# Mutating a minibinder against N-succinylamino acid racemase

N-succinylamino acid racemase is an enzyme that interconverts the mirror-image forms of N-succinyl amino acids. The site considered here consists mostly of loops, with a hydrophobic patch bordered by polar and charged residues.

Target sequence: MKLSGVELRRVQMPLVAPFRTSFGTQSVRELLLLRAVTPAGEGWGECVTMAGPLYSSEYNDGAEHVLRHYLIPALLAAEDITAAKVTPLLAKFKGHRMAKGALEMAVLDAELRAHERSFAAELGSVRDSVPCGVSVGIMDTIPQLLDVVGGYLDEGYVRIKLKIEPGWDVEPVRAVRERFGDDVLLQVDANTAYTLGDAPQLARLDPFGLLLIEQPLEEEDVLGHAELARRIQTPICLDESIVSARAAADAIKLGAVQIVNIKPGRVGGYLEARRVHDVCAAHGIPVWCGGMIETGLGRAANVALASLPNFTLPGDTSASDRFYKTDITEPFVLSGGHLPVPTGPGLGVAPIPELLDEVTTAKVWIGS

Starting minibinder: MSPDDFTPEELRELKARSLFTAARYVQDAGGDPEMIAFAKRILRLTRKAFNSGSPAAFVELRDYMDSL

Modelled complex:
């Protein structure tokens, strides 16, 4: 199909509560949405960059610049596009996986809608619903943490993830175990906040039966993670370090990873996310779907991805109300600790026009 | 029975296997109380073994996991 153009939107959505990690606190989600337009119809993509380069080197202003001036023009120049062709057409541009992934997502949604095929069917879904974990930010006090965790468990979330950093690690974990017991699925996420020299501190987490520790070291230190894996008992999960199926294969060969957190934007799109899934499956490495505080658009696609066979750990595919009082799509509602897999064409959801317009702060058309 | 009956690699492998199996039972339960009970038992045995360091507790965990 020929790409007619892309509408690029800046969106700003208040969070239900501040969300604190080792790299900062977020009270508003700023992100980019893409509407790809073809003669056969339109499709939506979500760029999961943050306002600043704090999770990774990508951020909203950089992603918009690259989309407007490099990525979208390259697709407009192509005579025929499919989702599979997006990656090779954009290969000459280095990096910018989240921007590229958003554009691929929009093209894939348009393509699948035109063929009356769901994201789930295209990716290889084997489930009608996916189990949901929830991410719990760094808190000011232990009592506050216990109240928040208790609330999420009462809502039916099947796994708790605690954000950690130096000075907020062992005591939060101990308190959660003491209050809620041994049979709660519990894991932690450092977002690169530690160094290999912190291995003795991280080993203090060994008695608590944690499902995993996510990305303890900086993203380029894959060999350091391999060494850390020999020094602690908590299984190591990689997030930031896994930017492709090749990066996953290399980390596995080096013994640096026992679980992979798949974030489609981090790896450059949903097709590469499936390749990461398949590489991990071939090596017996479980995966789960991470979150980047997506709208209902990205959430729909992530729930579809999380329904593939090797997604054997609960993901951060939380209900819409974990982050948003009002979403831009029909909300995803938790039921029995699960979210339903969308079955409609493409994403199976679409923005509700008045809700989308209310949160849009800018838009621009990039056309032929 | 002593810690020397398991290598450090075998202990890490046993921990990962037990935790991931418990997560799979929770994921697959669909509200089935019997599957949830299996997951809870795995988690309790895992913490008992790795919190205590007891050779008997490691053998109990391994034997239970092998029975599933």
């Amino acid at each position: 199909m020929k790409l007619s153009g892309v509408e690029l939107r800046r969106v700003q959505m208040p969070l239900v509560a501040p969300f604190r990690t080792s790299f900062g606190t977020q009270s508003v989600r700023e992100l980019l949405l893409l509407r790809a337009v073809t003669p056969a119809g339109e499709g939506w993509g979500e760029c999961v960059t943050m306002a600043g380069p704090l999770y990774s080197s990508e951020y909203n202003d950089g992603a918009e610049h690259v989309l407007r001036h490099y990525l979208i023009p390259a697709l407009l120049a192509a005579e025929d596009i499919t989702a599979a062709k997006v990656t090779p057409l954009l290969a000459k541009f280095k990096g910018h996986r989240m921007a590229k992934g958003a554009l691929e997502m929009a093209v894939l949604d348009a393509e699948l809608r035109a063929h009356e095929r769901s994201f789930a069917a295209e990716l290889g879904s084997v489930r009608d619903s996916v189990p949901c974990g929830v991410s719990v930010g760094i808190m000011d006090t232990i009592p506050q943490l216990l109240d928040v965790v208790g609330g999420y468990l009462d809502e039916g979330y099947v796994r708790i993830k605690l954000k950690i950093e130096p000075g907020w690690d062992v005591e939060p974990v101990r308190a959660v175990r003491e209050r809620f017991g041994d049979d709660v699925l519990l894991q932690v996420d450092a977002n690169t906040a530690y160094t290999l020299g912190d291995a003795p501190q991280l080993a203090r987490l060994d008695p608590f039966g944690l499902l995993l520790i996510e990305q303890p070291l900086e993203e380029e230190d894959v060999l350091g993670h391999a060494e850390l894996a020999r020094r602690i008992q908590t299984p190591i999960c990689l997030d930031e370090s896994i930017v492709s199926a090749r990066a996953a294969a290399d980390a596995i060969k080096l013994g640096a990873v026992q679980i992979v957190n798949i974030k489609p934007g981090r790896v450059g799109g949903y097709l590469e996310a499936r390749r990461v899934h398949d590489v991990c499956a071939a090596h017996g490495i479980p995966v789960w779907c991470g979150g980047m505080i997506e709208t209902g658009l990205g959430r729909a696609a992530n729930v579809a991805l999380a329904s593939l066979p090797n997604f054997t750990l609960p993901g951060d595919t939380s209900a819409s109300d974990r982050f948003y009082k009002t979403d831009i799509t029909e909300p995803f509602v938790l039921s029995g600790g699960h979210l339903p897999v969308p079955t409609g064409p493409g994403l199976g959801v679409a923005p509700i026009p008045e809700l989308l317009d209310e949160v849009t702060t800018a838009k621009v058309w990039i056309g032929s | 029975m002593s810690p020397d009956d398991f290598t450090p690699e075998e202990l890490r492998e046993l921990k990962a296997r037990s935790l991931f199996t418990a997560a799979r039972y929770v994921q697959d339960a669909g509200g089935d109380p019997e599957m949830i009970a299996f997951a809870k038992r795995i988690l309790r045995l895992t913490r008992k073994a790795f919190n205590s360091g007891s050779p008997a507790a490691f053998v109990e965990l391994r034997d239970y996991m092998d029975s599933l």

The 68-residue binder laid its first helix across the patch, around target residues L185, L211 and P235, while its second helix formed salt bridges with D182 and D183. Below, residues numbered above 100 belong to the target and all others to the binder.

Every structure and every verdict on binding came from computation, not measurement. Each mutant was built on, and compared with, the best design so far, called the template.

## 1. A23Y

Binder residue A23, in the first helix, rested against the target's L211. The predicted effect of tyrosine on binding was unfavorable. The mutant could not be placed reliably on the target, perhaps because the ring needed more room than alanine's methyl group. The template kept alanine.

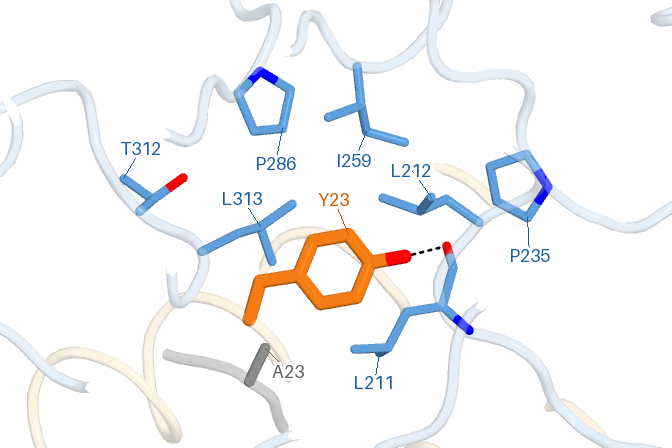
A23Y, with the old side chain in gray, the new one in orange, and target residues including L211, P235 and L313 in blue. Only one of the repeated predictions is pictured each time, with dashes for its possible hydrogen bonds; the text counts only contacts that most of the models share.

## 2. A23I

Isoleucine replaced the same alanine beside L211. This mutant was predicted to bind less readily than the template and was set aside. It also lacked a trustworthy bound structure, so crowding by the branched side chain is only an inference.

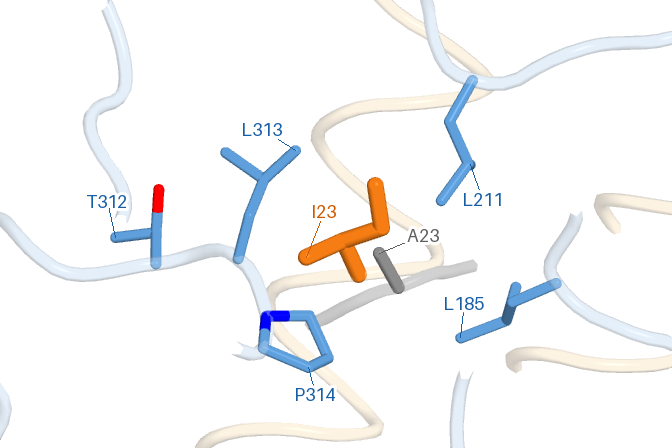
A23I beside target residues L185, L211 and L313.

## 3. K15H

K15, in the first helix, hydrogen-bonded to the backbone of D206 and lay against Q233. There was reason to expect much stronger binding with histidine, and this mutant became the template.

H15 hydrogen-bonded to the backbone of L210 instead and touched G209, Q233 and P235. Binder L11 gained a backbone hydrogen bond to Q233, although A23 lost contact with L211. A compact ring that both packs and hydrogen-bonds probably suited these loops better than a flexible lysine.

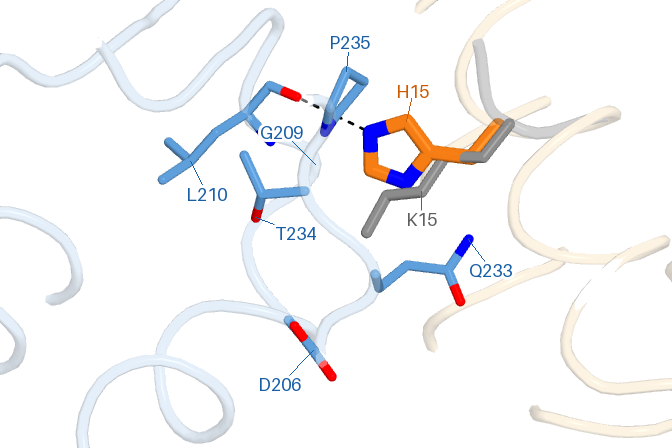
K15H among target residues D206, L210, Q233 and P235.

## 4. A23M

A23, now resting against L185, was changed to methionine. Of the two designs, the template was by far the better predicted binder. No dependable complex emerged, suggesting that even a flexible side chain was too large here.

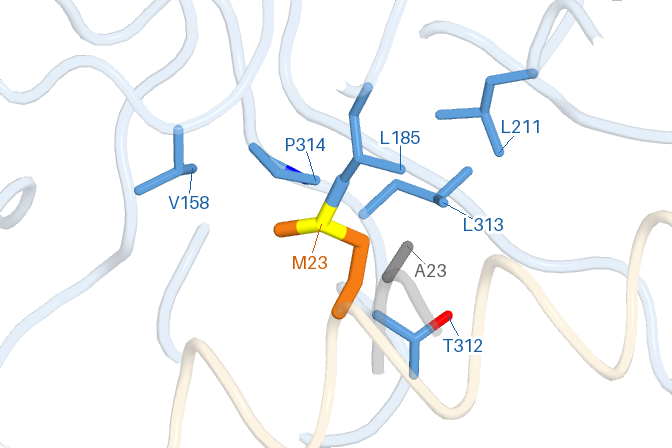
A23M near target residues V158, L185 and L211.

## 5. A16D

A16, in the first helix, only grazed P235. Aspartate had an unfavorable computed effect on binding and was dropped.

D16 hydrogen-bonded to Q258 and A23 regained L211, but L11 lost its bond to Q233, and R12 lost both its backbone hydrogen bond and its packing with R230. Those losses apparently outweighed the new polar contact.

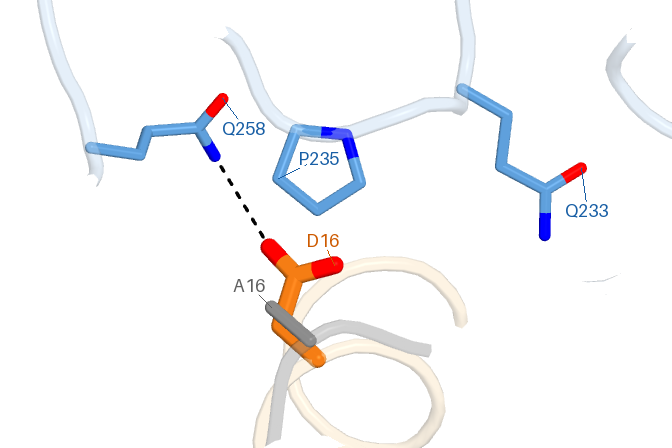
A16D with target residues Q233, P235 and Q258.

## 6. N51A+G53R

N51, in the second helix, brushed P207, while G53, in a loop, had no lasting contact with the target. The double mutant was predicted to bind more readily and became the template.

Neither new residue engaged the target more than its predecessor, though L19 gained contact with L210. The contacts do little to explain the improvement, and neither mutation can be credited alone.

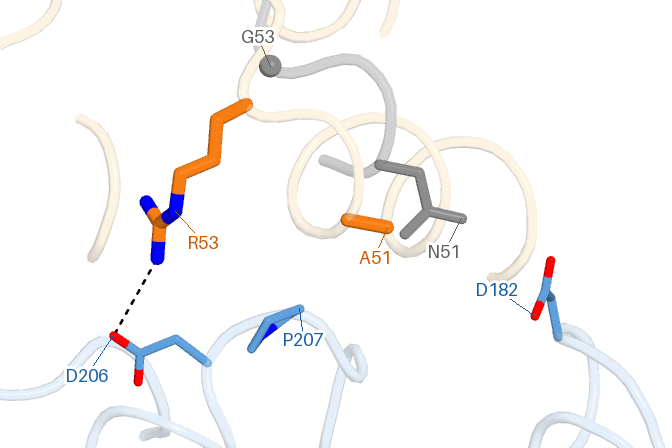
N51A+G53R with target residues D182, D206 and P207.

## 7. L19A

L19, in the first helix, lay across G209, L210 and L211. With alanine, binding was expected to be about as strong as before, so the template kept leucine.

A19 retained only L211, and R24 lost contact with T312. However, A23 met L211 and A51 formed a backbone hydrogen bond with P207, which may have compensated.

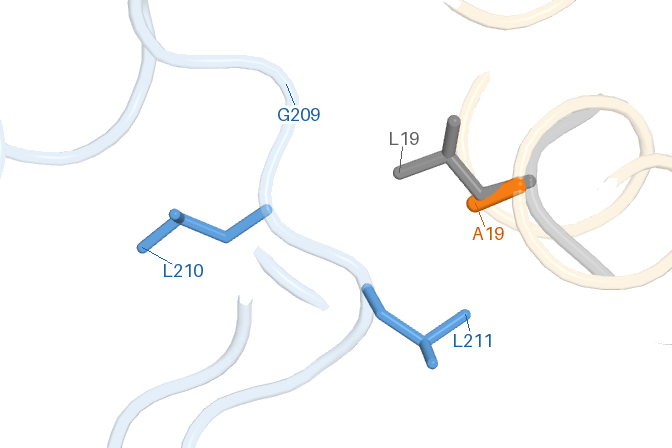
L19A against target residues G209, L210 and L211.

## 8. R12P+Q27R

In the first helix, R12 touched R230 and Q233 and hydrogen-bonded to R230's backbone. Q27 touched P131 and T312 and bonded to F311's backbone. Between this mutant and the template, the prediction favored the template.

P12 kept only Q233. R27 added a hydrogen bond to P309's backbone but sat close to the positively charged R127. Charge repulsion, the lost R230 contacts or proline's strain on the helix could each have contributed.

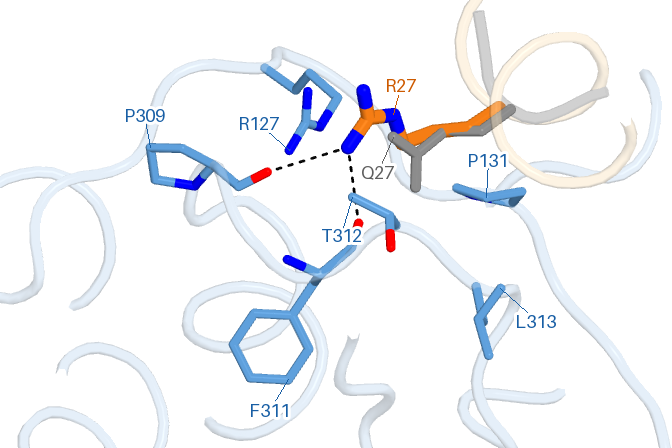
Q27R near target residues R127, P131, P309 and F311.

## 9. A23F

Phenylalanine replaced A23, which in this template lightly touched L185, L211, T312, L313 and P314. The modelled effect on binding was strongly unfavorable, and alanine stayed. No convincing bound arrangement was found, consistent with a space too tight for a ring, however hydrophobic its surroundings.

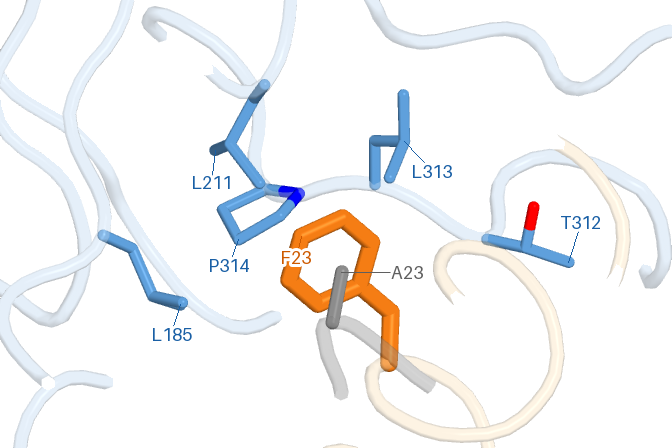
A23F amid target residues L185, L211, L313 and P314.

## 10. Q27M

Methionine replaced Q27, which contacted P131, T312 and the backbone of F311. The mutant was computed to bind more readily and took over as the template.

M27 gave up the hydrogen bond to F311 but extended its packing to L313 and P314. A23 gained L211 and L313, and binder D28 formed a salt bridge with R127. A flexible nonpolar chain likely suited this proline- and leucine-lined corner better than an amide.

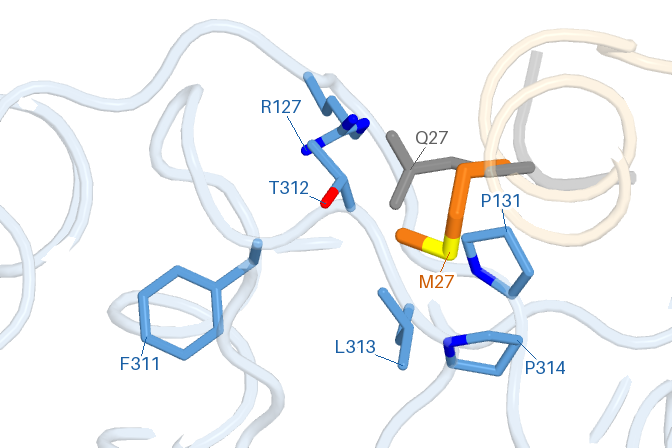
Q27M with target residues P131, T312, L313 and P314.

## 11. L11H+F20L

In the first helix, L11 made its backbone hydrogen bond to Q233, and F20 nestled among L211, P235, I259 and P286. There was reason to expect much weaker binding from this pair, which was discarded.

H11 merely skimmed Q233. L20 reached L313 but lost L211 and P235, while A23 lost L185. Leucine may have underfilled the aromatic ring's space, though the two mutations were not separated.

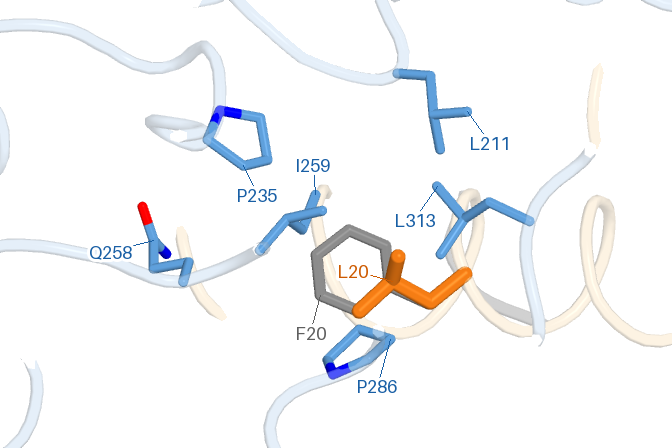
F20L among target residues L211, P235, I259 and P286.

## 12. L43I

L43, in the second helix, leaned on D183 and L185. Neither the isoleucine mutant nor the template was the clearly better predicted binder, so leucine remained.

I43 added V184 and H15 gained a hydrogen bond to Q233, but A23 and V26 lost L185. The gains and losses seem to have cancelled.

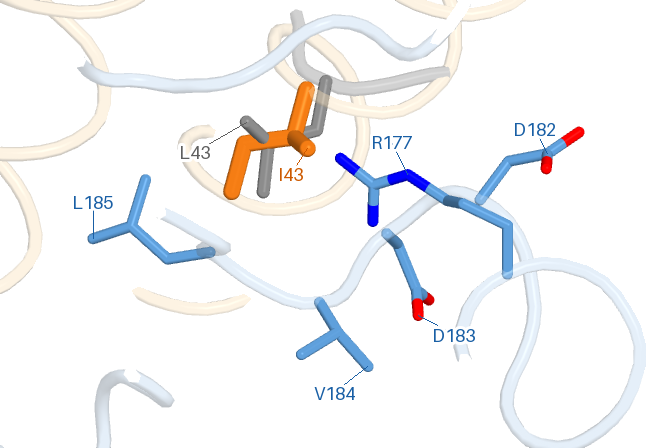
L43I beside target residues D183, V184 and L185.

## 13. H15T+M27W

H15 bonded to L210's backbone and touched Q233 and P235, while M27 lay against P131 and T312 through P314. The predicted effect of replacing both was strongly unfavorable for binding, and the template stood.

W27 spread onto R127, V130 and F311, but T15 lost the L210 bond and hardly reached the target. L11 and R12 also let go of Q233. Loosening this end of the helix plausibly hurt, although tryptophan's bulk may have too.

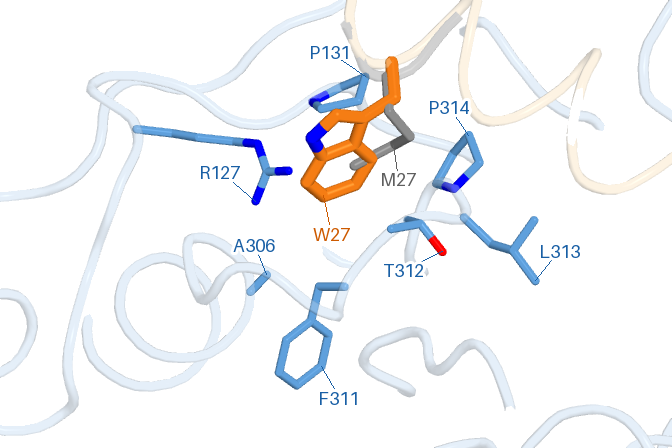
M27W with target residues R127, P131, F311 and P314.

## 14. H15K+V26A

This mutant returned H15, at L210, Q233 and P235, to lysine and shortened V26, which touched V158 and L185 from the first helix. Binding was predicted to be far weaker than the template's.

K15 went back to D206's backbone, A26 only grazed L185, and the L11–Q233 and R12–R230 contacts disappeared, though K40 gained a salt bridge with D183. Mutant 3 suggests that losing histidine mattered, but the share due to V26A is unknown.

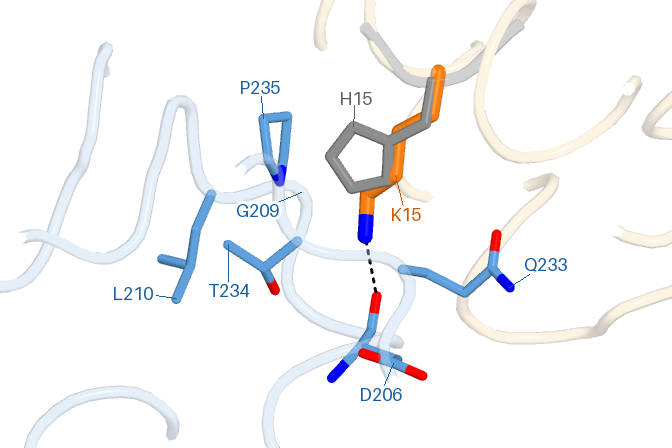
H15K among target residues D206, L210, Q233 and P235.

## The final design

The best design was mutant 10, carrying K15H+Q27M+N51A+G53R. It had a confidently modelled interface and was predicted to bind far better than the start.

Final sequence: MSPDDFTPEELRELHARSLFTAARYVMDAGGDPEMIAFAKRILRLTRKAFASRSPAAFVELRDYMDSL

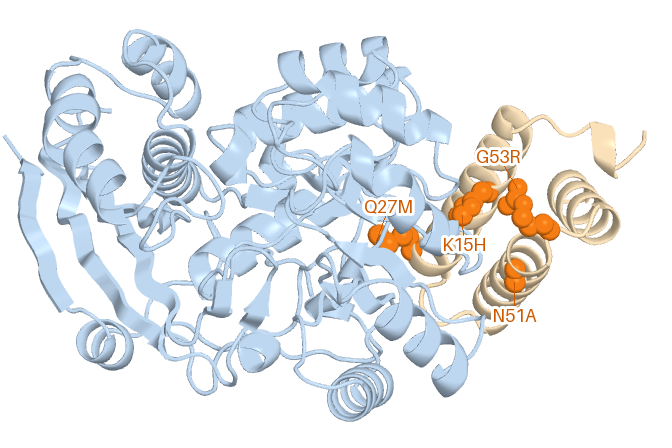
The final complex, with the target in pale blue, the binder in pale orange and side chains that differ from the start as orange spheres.

## What this target wants

The predictions favor a first helix with a hydrophobic face and polar anchors. Histidine at 15 links to L210's backbone, with L11 and R12 holding Q233 and R230 nearby. F20 and V26 cover the hydrophobic patch, and methionine at 27 fits beside P131 and P314, with D28 pairing with R127. On the second helix, R44 and R47 meet D183 and D182, though neither arginine was varied. Position 19 tolerated alanine, and 43 tolerated isoleucine.

The predictions argue most clearly against bulk at 23, where every larger residue tried fared worse than alanine, and they disfavor aspartate at 16. Evidence from paired mutations also cautions against proline at 12, a smaller residue at 20, and positive charge beside the target's R127.